# Design review: a minibinder against Bacillaceae acylphosphatase

Target, acylphosphatase from Bacillaceae: MDRYGLIVEGRVQGVGFRTFVEQIGHRHNMTGTVRNLTNGNVQVEVQGEKKAFAMFMSDLKQGNHFSHITAIQTEELDVKKDERRFRIVY

Starting binder: SKTKLKGVLYRSKDLFILFDERDNPVYGIREGDYFYVYLPSGKVVKVKASIPFEEIEKIIEELLN

Predicted starting complex, target first:
Amino acid sequence: MDRYGLIVEGRVQGVGFRTFVEQIGHRHNMTGTVRNLTNGNVQVEVQGEKKAFAMFMSDLKQGNHFSHITAIQTEELDVKKDERRFRIVY
Amino acid sequence: SKTKLKGVLYRSKDLFILFDERDNPVYGIREGDYFYVYLPSGKVVKVKASIPFEEIEKIIEELLN
Repeated sequence: MDRYGLIVEGRVQGVGFRTFVEQIGHRHNMTGTVRNLTNGNVQVEVQGEKKAFAMFMSDLKQGNHFSHITAIQTEELDVKKDERRFRIVY
Repeated sequence: SKTKLKGVLYRSKDLFILFDERDNPVYGIREGDYFYVYLPSGKVVKVKASIPFEEIEKIIEELLN
């Protein structure tokens, strides 16, 4: 069980990207959050097993048909106990 | 003909995520002294974690071909 913080840069707002991230979080049985930042980037926190994270990152890299990712900045975070959902936050 | 690794998506002490020329993931999870490397074929290969990462990449490229 590990937690990762991502800052996703590119054409990632206004293109259904947060919904896409929520879907892939659920697909891989991960918990966490996704939110738009005022600078145009998307912030993701995602928590789960290493194998699930590898698959999540692979799907994230492919994106949806409308987004274009130019960079992903990743950091390790402390695990949150009792997190049970992957949700969009505002 | 050779299948090449296209890039590194994520790398830490305990986890790496690579992708090949077709954007298939190749990832390795560290358990003790070894990485367990998951290939697109579904094969899992055990590699010493102590060798340089560049050597791990070469081993993976050989396994992909």

All structures and outcomes were computed, so the effect of each swap was a prediction rather than a measurement.

## Trial 1: p.Thr3Ile and p.Pro25Leu

Binder Pro25, on strand 3, rested against target Met55 and Ser58, while loop residue Thr3 had no stable contact. The predicted call was enhanced binding, and the variant became the working design. Leu25 kept proline's partners, though binder Tyr27 lost target Met55. Leucine may have suited the strand better, since proline lacks a backbone NH for sheet hydrogen bonding, but neither swap was tested alone.

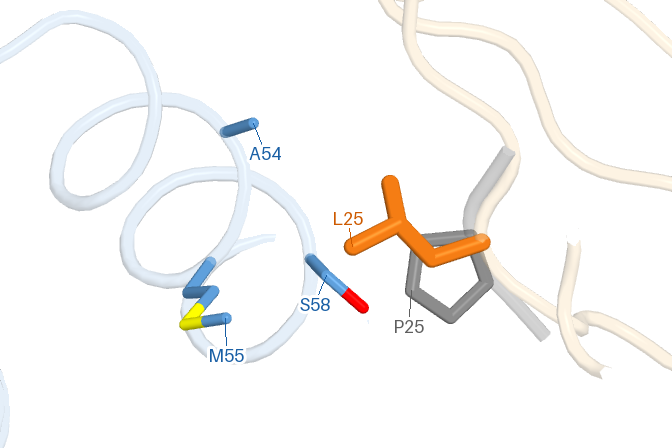
The p.Pro25Leu swap, with the old side chain gray, the new one orange, and target Ala54, Met55 and Ser58 blue. In every panel, a dashed line is a polar contact in that particular model; the discussion ignores those that don't recur across predictions.

## Trial 2: p.Ile17Thr and p.Asp23Thr

Binder Ile17, on strand 2, lay against target Phe53, Ala54 and Met57, and Asp23, on strand 3, formed a salt bridge with target Lys61. The computed guess was that these swaps greatly weakened binding. Thr17 reached only Ala54, and Thr23 merely grazed target Gln62. Poorer coverage of the hydrophobic patch and loss of the charge pair probably both mattered.

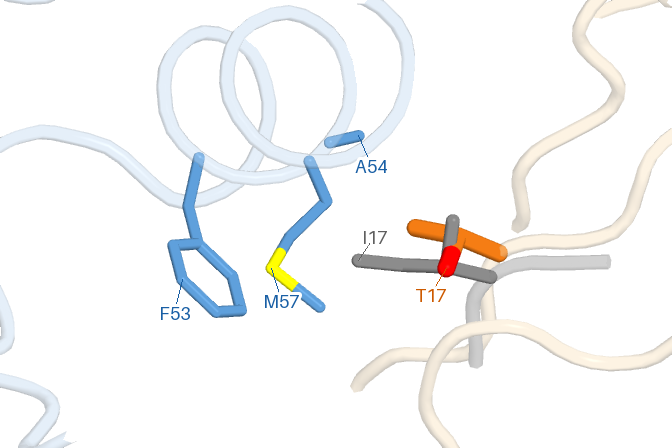
The p.Ile17Thr swap beside target Phe53, Ala54 and Met57.

## Trial 3: p.Asp23Lys and p.Ile29Val

On binder strand 3, Asp23 paired with target Lys61, and Ile29 leaned on target Lys50 and Lys51. With these swaps, the predicted grip was about the same, and neither was kept. Lys23 only brushed target Gln62, and Val29 retained just Lys50. Binder Phe19 lost Lys61, while Leu25 gained target Ala54. The salt bridge therefore seemed dispensable, unless the altered packing compensated.

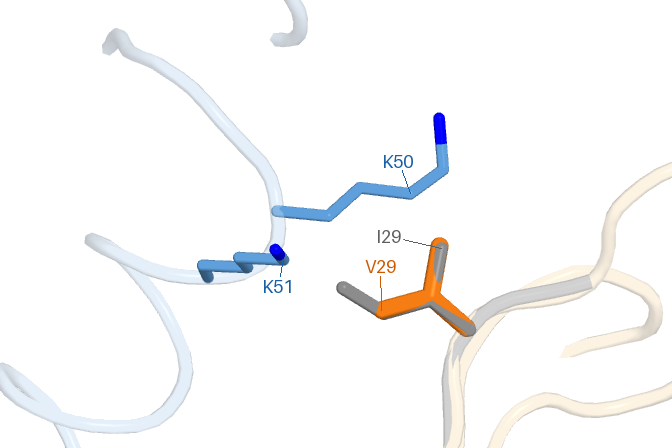
The p.Ile29Val swap beside target Lys50 and Lys51.

## Trial 4: p.Leu9Arg and p.Tyr27Trp

Binder Leu9, on strand 1, touched target Met57 and Lys61; Tyr27, on strand 3, touched target Lys51 and Ala54. The predicted call was sharply reduced binding. Arg9 kept Met57 but brought a positive charge close to Lys61, and Trp27 added target Met55. Despite new packing elsewhere, binder Tyr10, Leu15 and Ile29 lost contacts with target Glu76, Phe53 and Lys51, respectively. Charge repulsion and the larger ring may both have unsettled the interface.

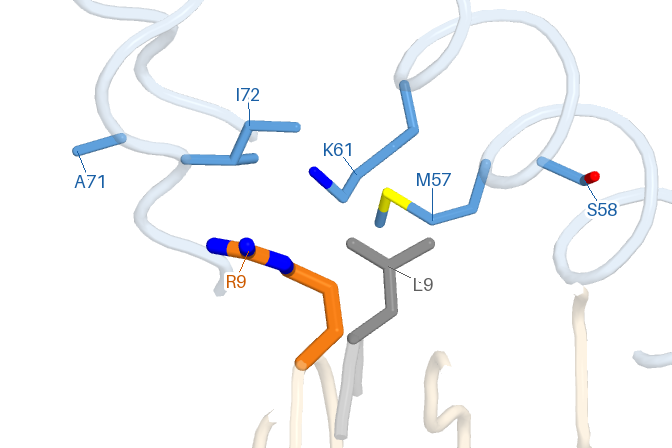
The p.Leu9Arg swap near target Met57, Ser58 and Lys61.

## Trial 5: p.Ser12Lys and p.Tyr27Trp

Binder Ser12, on strand 1, grazed target Glu76, while Tyr27 sat against target Lys51 and Ala54. The expectation from the model was much weaker binding. Lys12 still only skimmed Glu76, and binder Asp14 gained a salt bridge to target Lys50 but approached the like-charged Glu76. Trp27 again added target Met55 as binder Ile29 lost Lys51. That recurrence suggested tryptophan crowded its neighbor, although it was never tried alone.

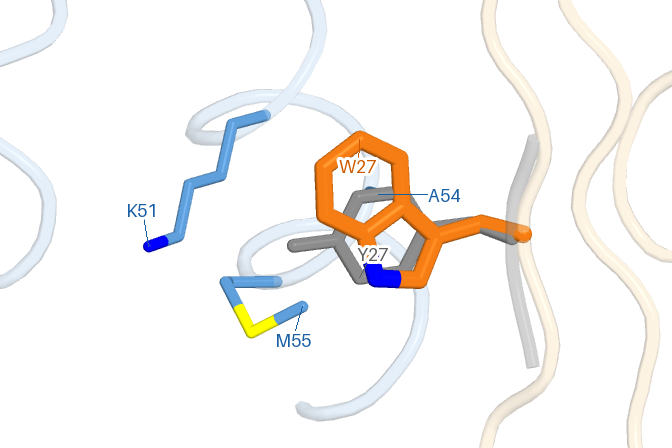
The p.Tyr27Trp swap beside target Lys51, Ala54 and Met55.

## Trial 6: p.Phe19Tyr and p.Tyr27Ala

Binder Phe19, on strand 2, lay along target Lys61, and Tyr27 covered target Lys51 and Ala54. With these swaps, the binder was predicted to grip far worse. Tyr19 kept Lys61, but Ala27 hardly reached Ala54. Among other shifts, binder Tyr10 lost its hydrogen bond to target Glu76, and Leu25 traded target Met55 for Met57. Removing the ring at position 27 seemed the likelier cause.

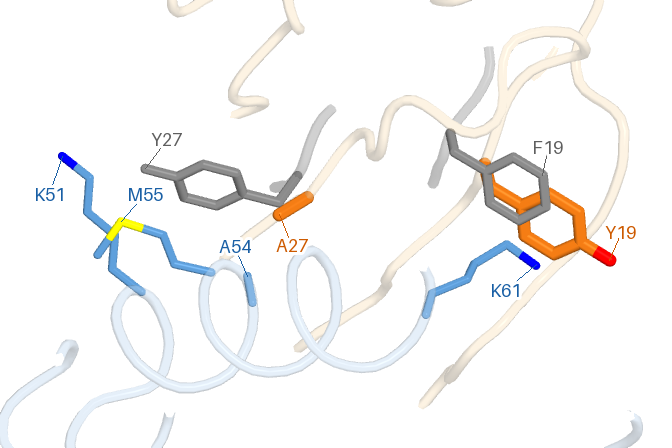
The p.Tyr27Ala and p.Phe19Tyr swaps with target Lys51, Ala54, Met55 and Lys61.

## Trial 7: p.Tyr10Ile and p.Phe19Tyr

Binder Tyr10, on strand 1, nestled among target Tyr4, Phe53 and Thr74 and hydrogen-bonded to Glu76; binder Phe19 touched target Lys61. The prediction was a large drop in binding. Ile10 kept only Tyr4, while Tyr19 stayed on Lys61. New hydrogen bonds, from the binder's Leu9 backbone to Thr74 and its Ser12 to Tyr4, apparently could not replace the lost ring and hydroxyl. Tyr19, shared with trial 6, could also have contributed.

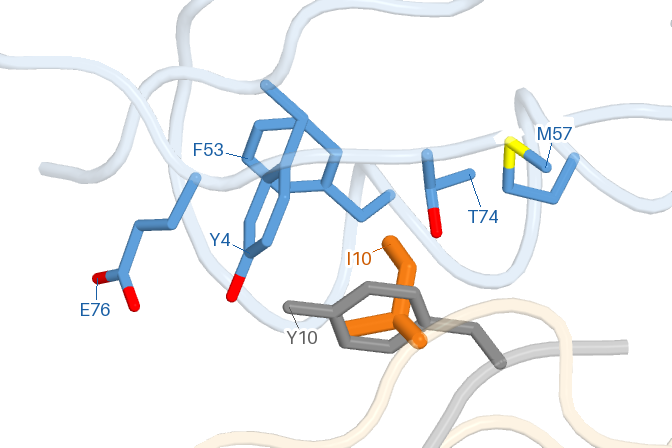
The p.Tyr10Ile swap among target Tyr4, Phe53, Met57, Thr74 and Glu76.

## Trial 8: p.Arg22Tyr and p.Glu57Met

Neither binder Arg22, in a loop, nor binder Glu57, in the helix, held a lasting contact with the target. The computed guess was that the pair strengthened binding, and both swaps joined the working design. The new residues made no lasting contact either, so the contacts did not explain the gain.

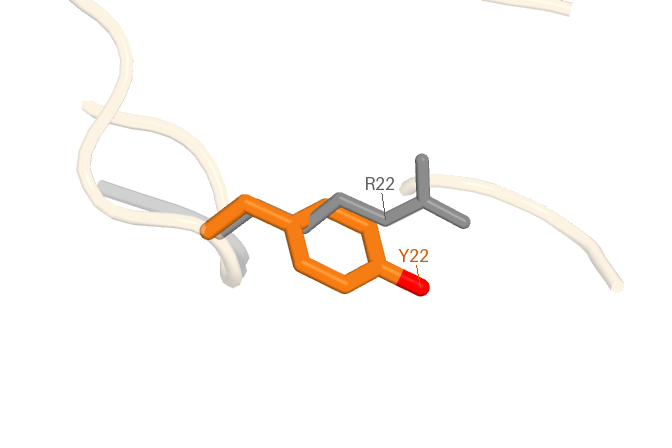
The p.Arg22Tyr swap, with no target residue close enough to draw.

## Trial 9: p.Tyr10Arg and p.Asp23Asn

Binder Tyr10 engaged target Tyr4, Phe53, Thr74 and Glu76, while binder Asp23 paired with target Lys61. With these swaps, the modelled grip was far worse. The binder could not be placed reliably, leaving its new contacts unknown. Since trial 3 had tolerated losing the salt bridge, a flexible, charged arginine in a largely aromatic site was the stronger suspect.

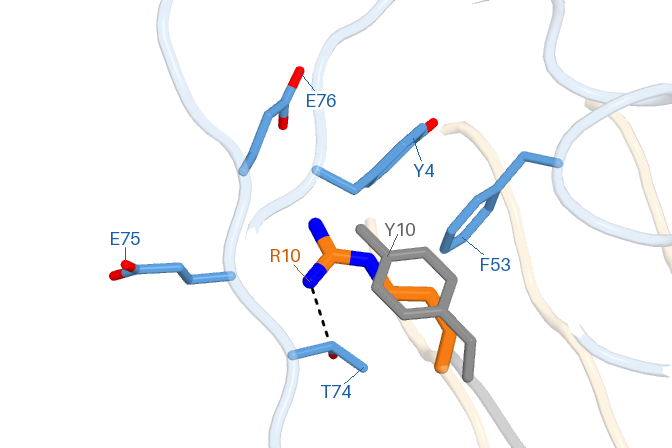
The p.Tyr10Arg swap with target Tyr4, Phe53, Thr74 and Glu76.

## Trial 10: p.Lys43Arg and p.Ile51Leu

Binder Lys43, on strand 5, and Ile51, in a loop, had no regular partner on the target. The predicted call was essentially no effect on binding, and the working design stayed as it was. Neither replacement gained a partner, and preserving charge at one site and hydrophobicity at the other probably disturbed little.

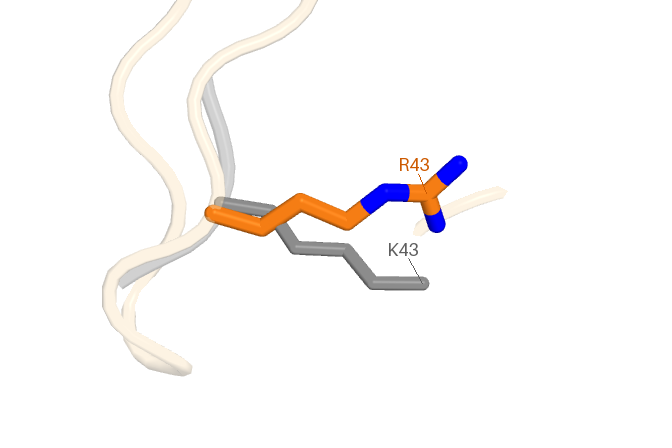
The p.Lys43Arg swap, with no target residue within drawing range.

## Trial 11: p.Glu21Asn and p.Leu63Asn

Binder Glu21, in a loop, and Leu63, in the helix, made no stable target contact. The swaps were expected to strengthen binding, and both entered the working design. Neither asparagine engaged the target consistently. An indirect effect on the binder's shape or charge was possible, but the contacts offered no explanation.

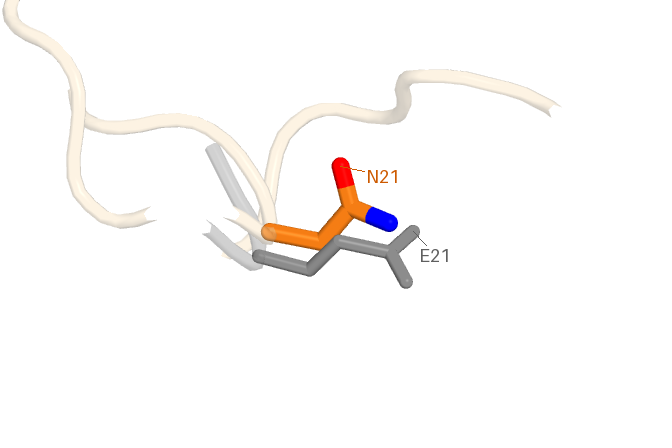
The p.Glu21Asn swap, with no target residue near enough to show.

## Trial 12: p.Leu15Thr and p.Tyr27Asp

Binder Leu15, on strand 2, pressed against target Lys50 and Phe53, and Tyr27 against target Lys51 and Ala54. With this pair, the predicted grip was much poorer. No trustworthy bound arrangement emerged. Both swaps put smaller, polar groups where nonpolar surface had met the target, and any attraction between Asp27 and the target's lysines was apparently insufficient to compensate.

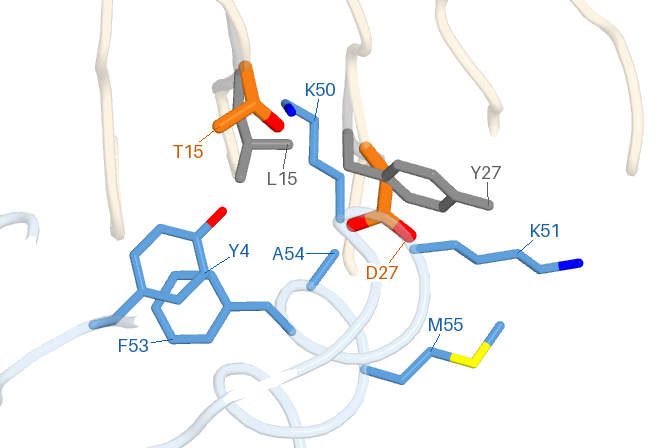
The p.Tyr27Asp and p.Leu15Thr swaps, laid onto the earlier design's pose, with target Lys50, Lys51, Phe53 and Ala54.

## Trial 13: p.Ile17Leu and p.Leu25Tyr

Binder Ile17 covered target Phe53, Ala54 and Met57, and Leu25 by now touched target Ala54, Met55 and Ser58. The predicted call was greatly reduced binding. Leu17 kept the same partners, but Tyr25 lay on target Ser58 and Lys61, and binder Asp23 lost its salt bridge. Tyrosine was perhaps too large for leucine's niche, though altered branching at position 17 could also have spoiled the fit.

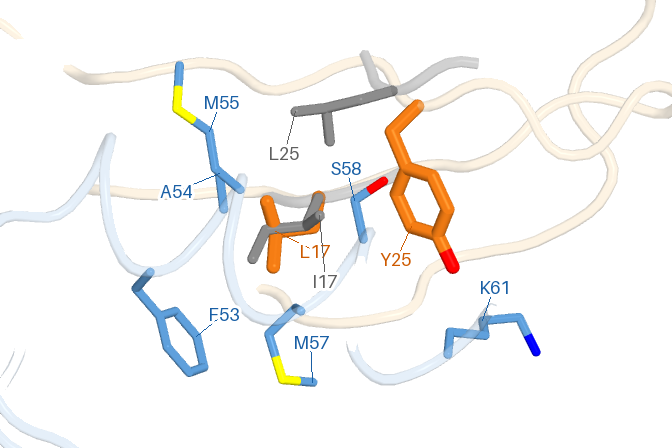
The p.Ile17Leu and p.Leu25Tyr swaps with target Phe53, Ala54, Met55, Met57, Ser58 and Lys61.

## Trial 14: p.Arg11Gln and p.Tyr36Glu

Binder Arg11, on strand 1, and Tyr36, on strand 4, lacked persistent target contacts. The computed guess was that binding stayed about level, and the swaps were not adopted. Gln11 and Glu36 also lacked such contacts, which may be why the shift toward negative charge mattered little.

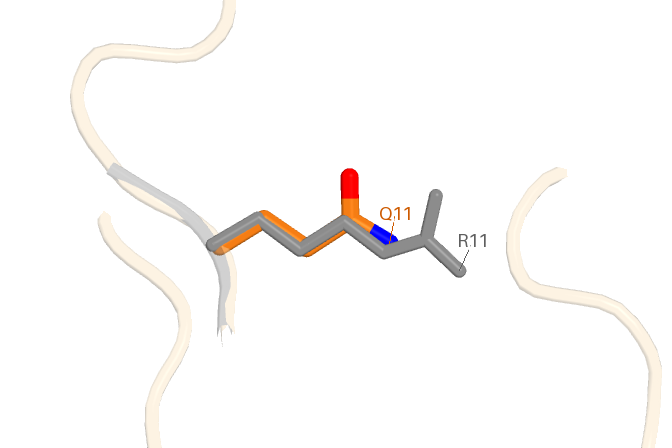
The p.Arg11Gln swap, with no target residue close enough to appear.

## Trial 15: p.Arg11Lys and p.Met57Glu

Neither Arg11 nor the binder's own Met57, introduced in trial 8, steadily touched the target. With these swaps, the binder was predicted to grip about equally well, and the working design stood. Lys11 and the restored Glu57 formed no stable contacts. This hinted that binder Tyr22 mattered more in trial 8, although other sequence differences prevented a clean comparison.

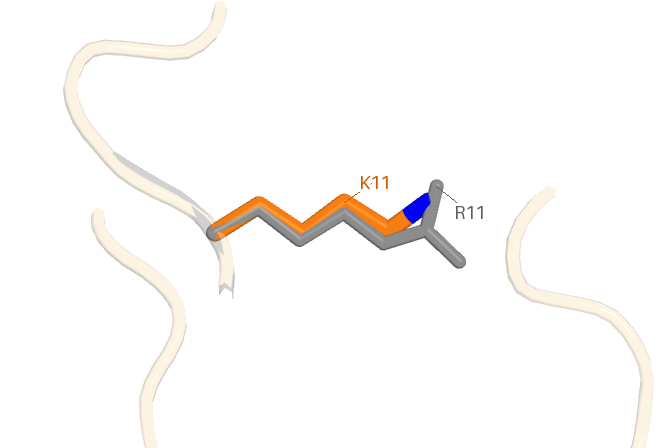
The p.Arg11Lys swap, with no target residue near enough to draw.

## Trial 16: p.Ser12Met and p.Ile17Val

Binder Ser12 brushed target Glu76, while Ile17 spanned target Phe53, Ala54 and Met57. The prediction was a steep loss of binding. Met12 remained marginal at Glu76, Val17 held only Ala54, and binder Tyr10 lost its hydrogen bond to Glu76. Valine shed the same contacts as the similarly sized threonine, suggesting that position 17 needed reach as well as hydrophobicity.

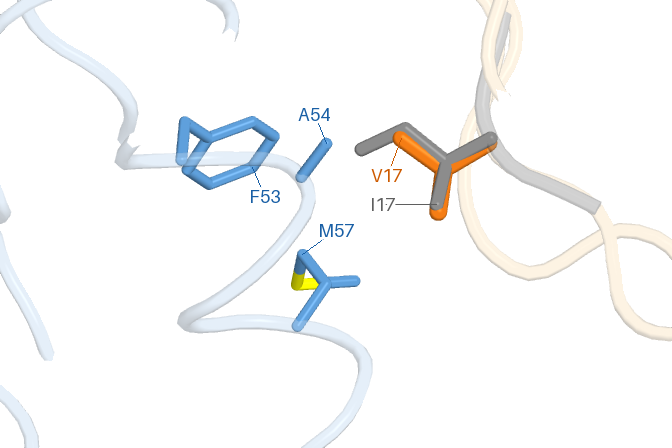
The p.Ile17Val swap beside target Phe53, Ala54 and Met57.

## Trial 17: p.Phe19Lys and p.Ile29Trp

Binder Phe19 rested on target Lys61, and Ile29 on target Lys50 and Lys51. These swaps were expected to weaken binding severely. The binder's placement was too uncertain to assign contacts. Lys19 may have repelled Lys61, and Trp29 may have been too bulky, but their effects could not be separated.

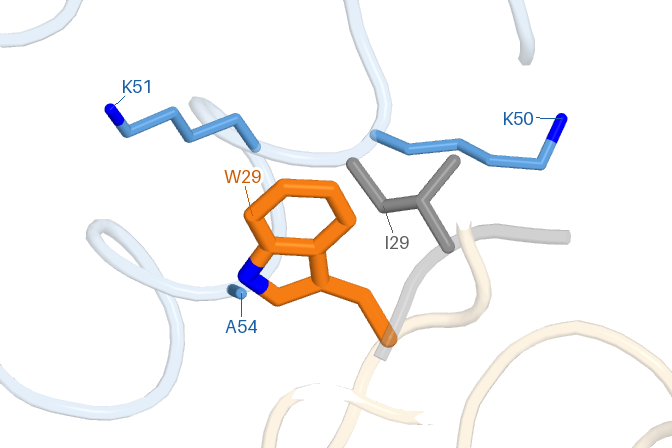
The p.Ile29Trp swap with target Lys50, Lys51 and Ala54.

## The final design and what the target wants

The working design from trial 11 was the best overall, with far better predicted binding than the start. It carried p.Thr3Ile, p.Glu21Asn, p.Arg22Tyr, p.Pro25Leu, p.Glu57Met and p.Leu63Asn.

Final binder: SKIKLKGVLYRSKDLFILFDNYDNLVYGIREGDYFYVYLPSGKVVKVKASIPFEEIMKIIEENLN

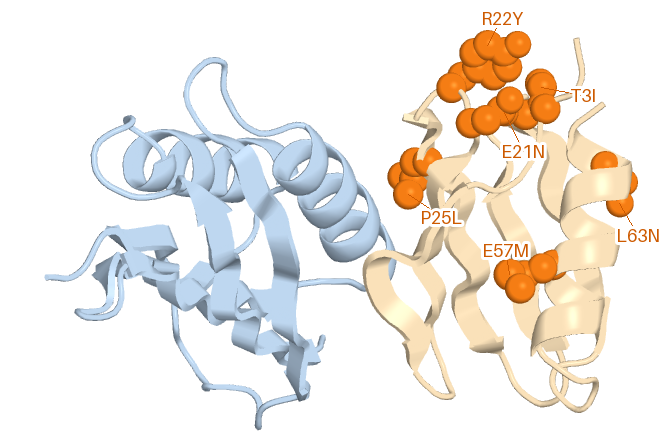
The final complex, with the target pale blue, the binder pale orange, and side chains that differ from the start as orange spheres.

The predictions favored a largely hydrophobic sheet laid across the target's helical surface from Lys50 to Lys61. At its center, they preferred tyrosine at binder position 10, with its ring against target Tyr4, Phe53 and Thr74 and a hydrogen bond to Glu76, and isoleucine at 17, reaching target Phe53, Ala54 and Met57. Around these, they favored binder leucines at 9, 15 and 25, phenylalanine at 19, tyrosine at 27 and a branched aliphatic residue at 29. The target's lysines served mostly as packing surfaces, as their long hydrocarbon stems allow, and the salt bridge from binder Asp23 appeared optional.

The predictions disfavored variants that shortened binder position 17, removed the ring at 10 or 27, enlarged Leu25, Tyr27 or Ile29, made 15 polar, or put positive charge at 9 or 19 near target Lys61. Because every swap had a partner, these preferences remained inferences. Among the retained swaps, only Leu25 steadily touched the target, so the predictions also favored preserving the contact face while exploring positions outside it.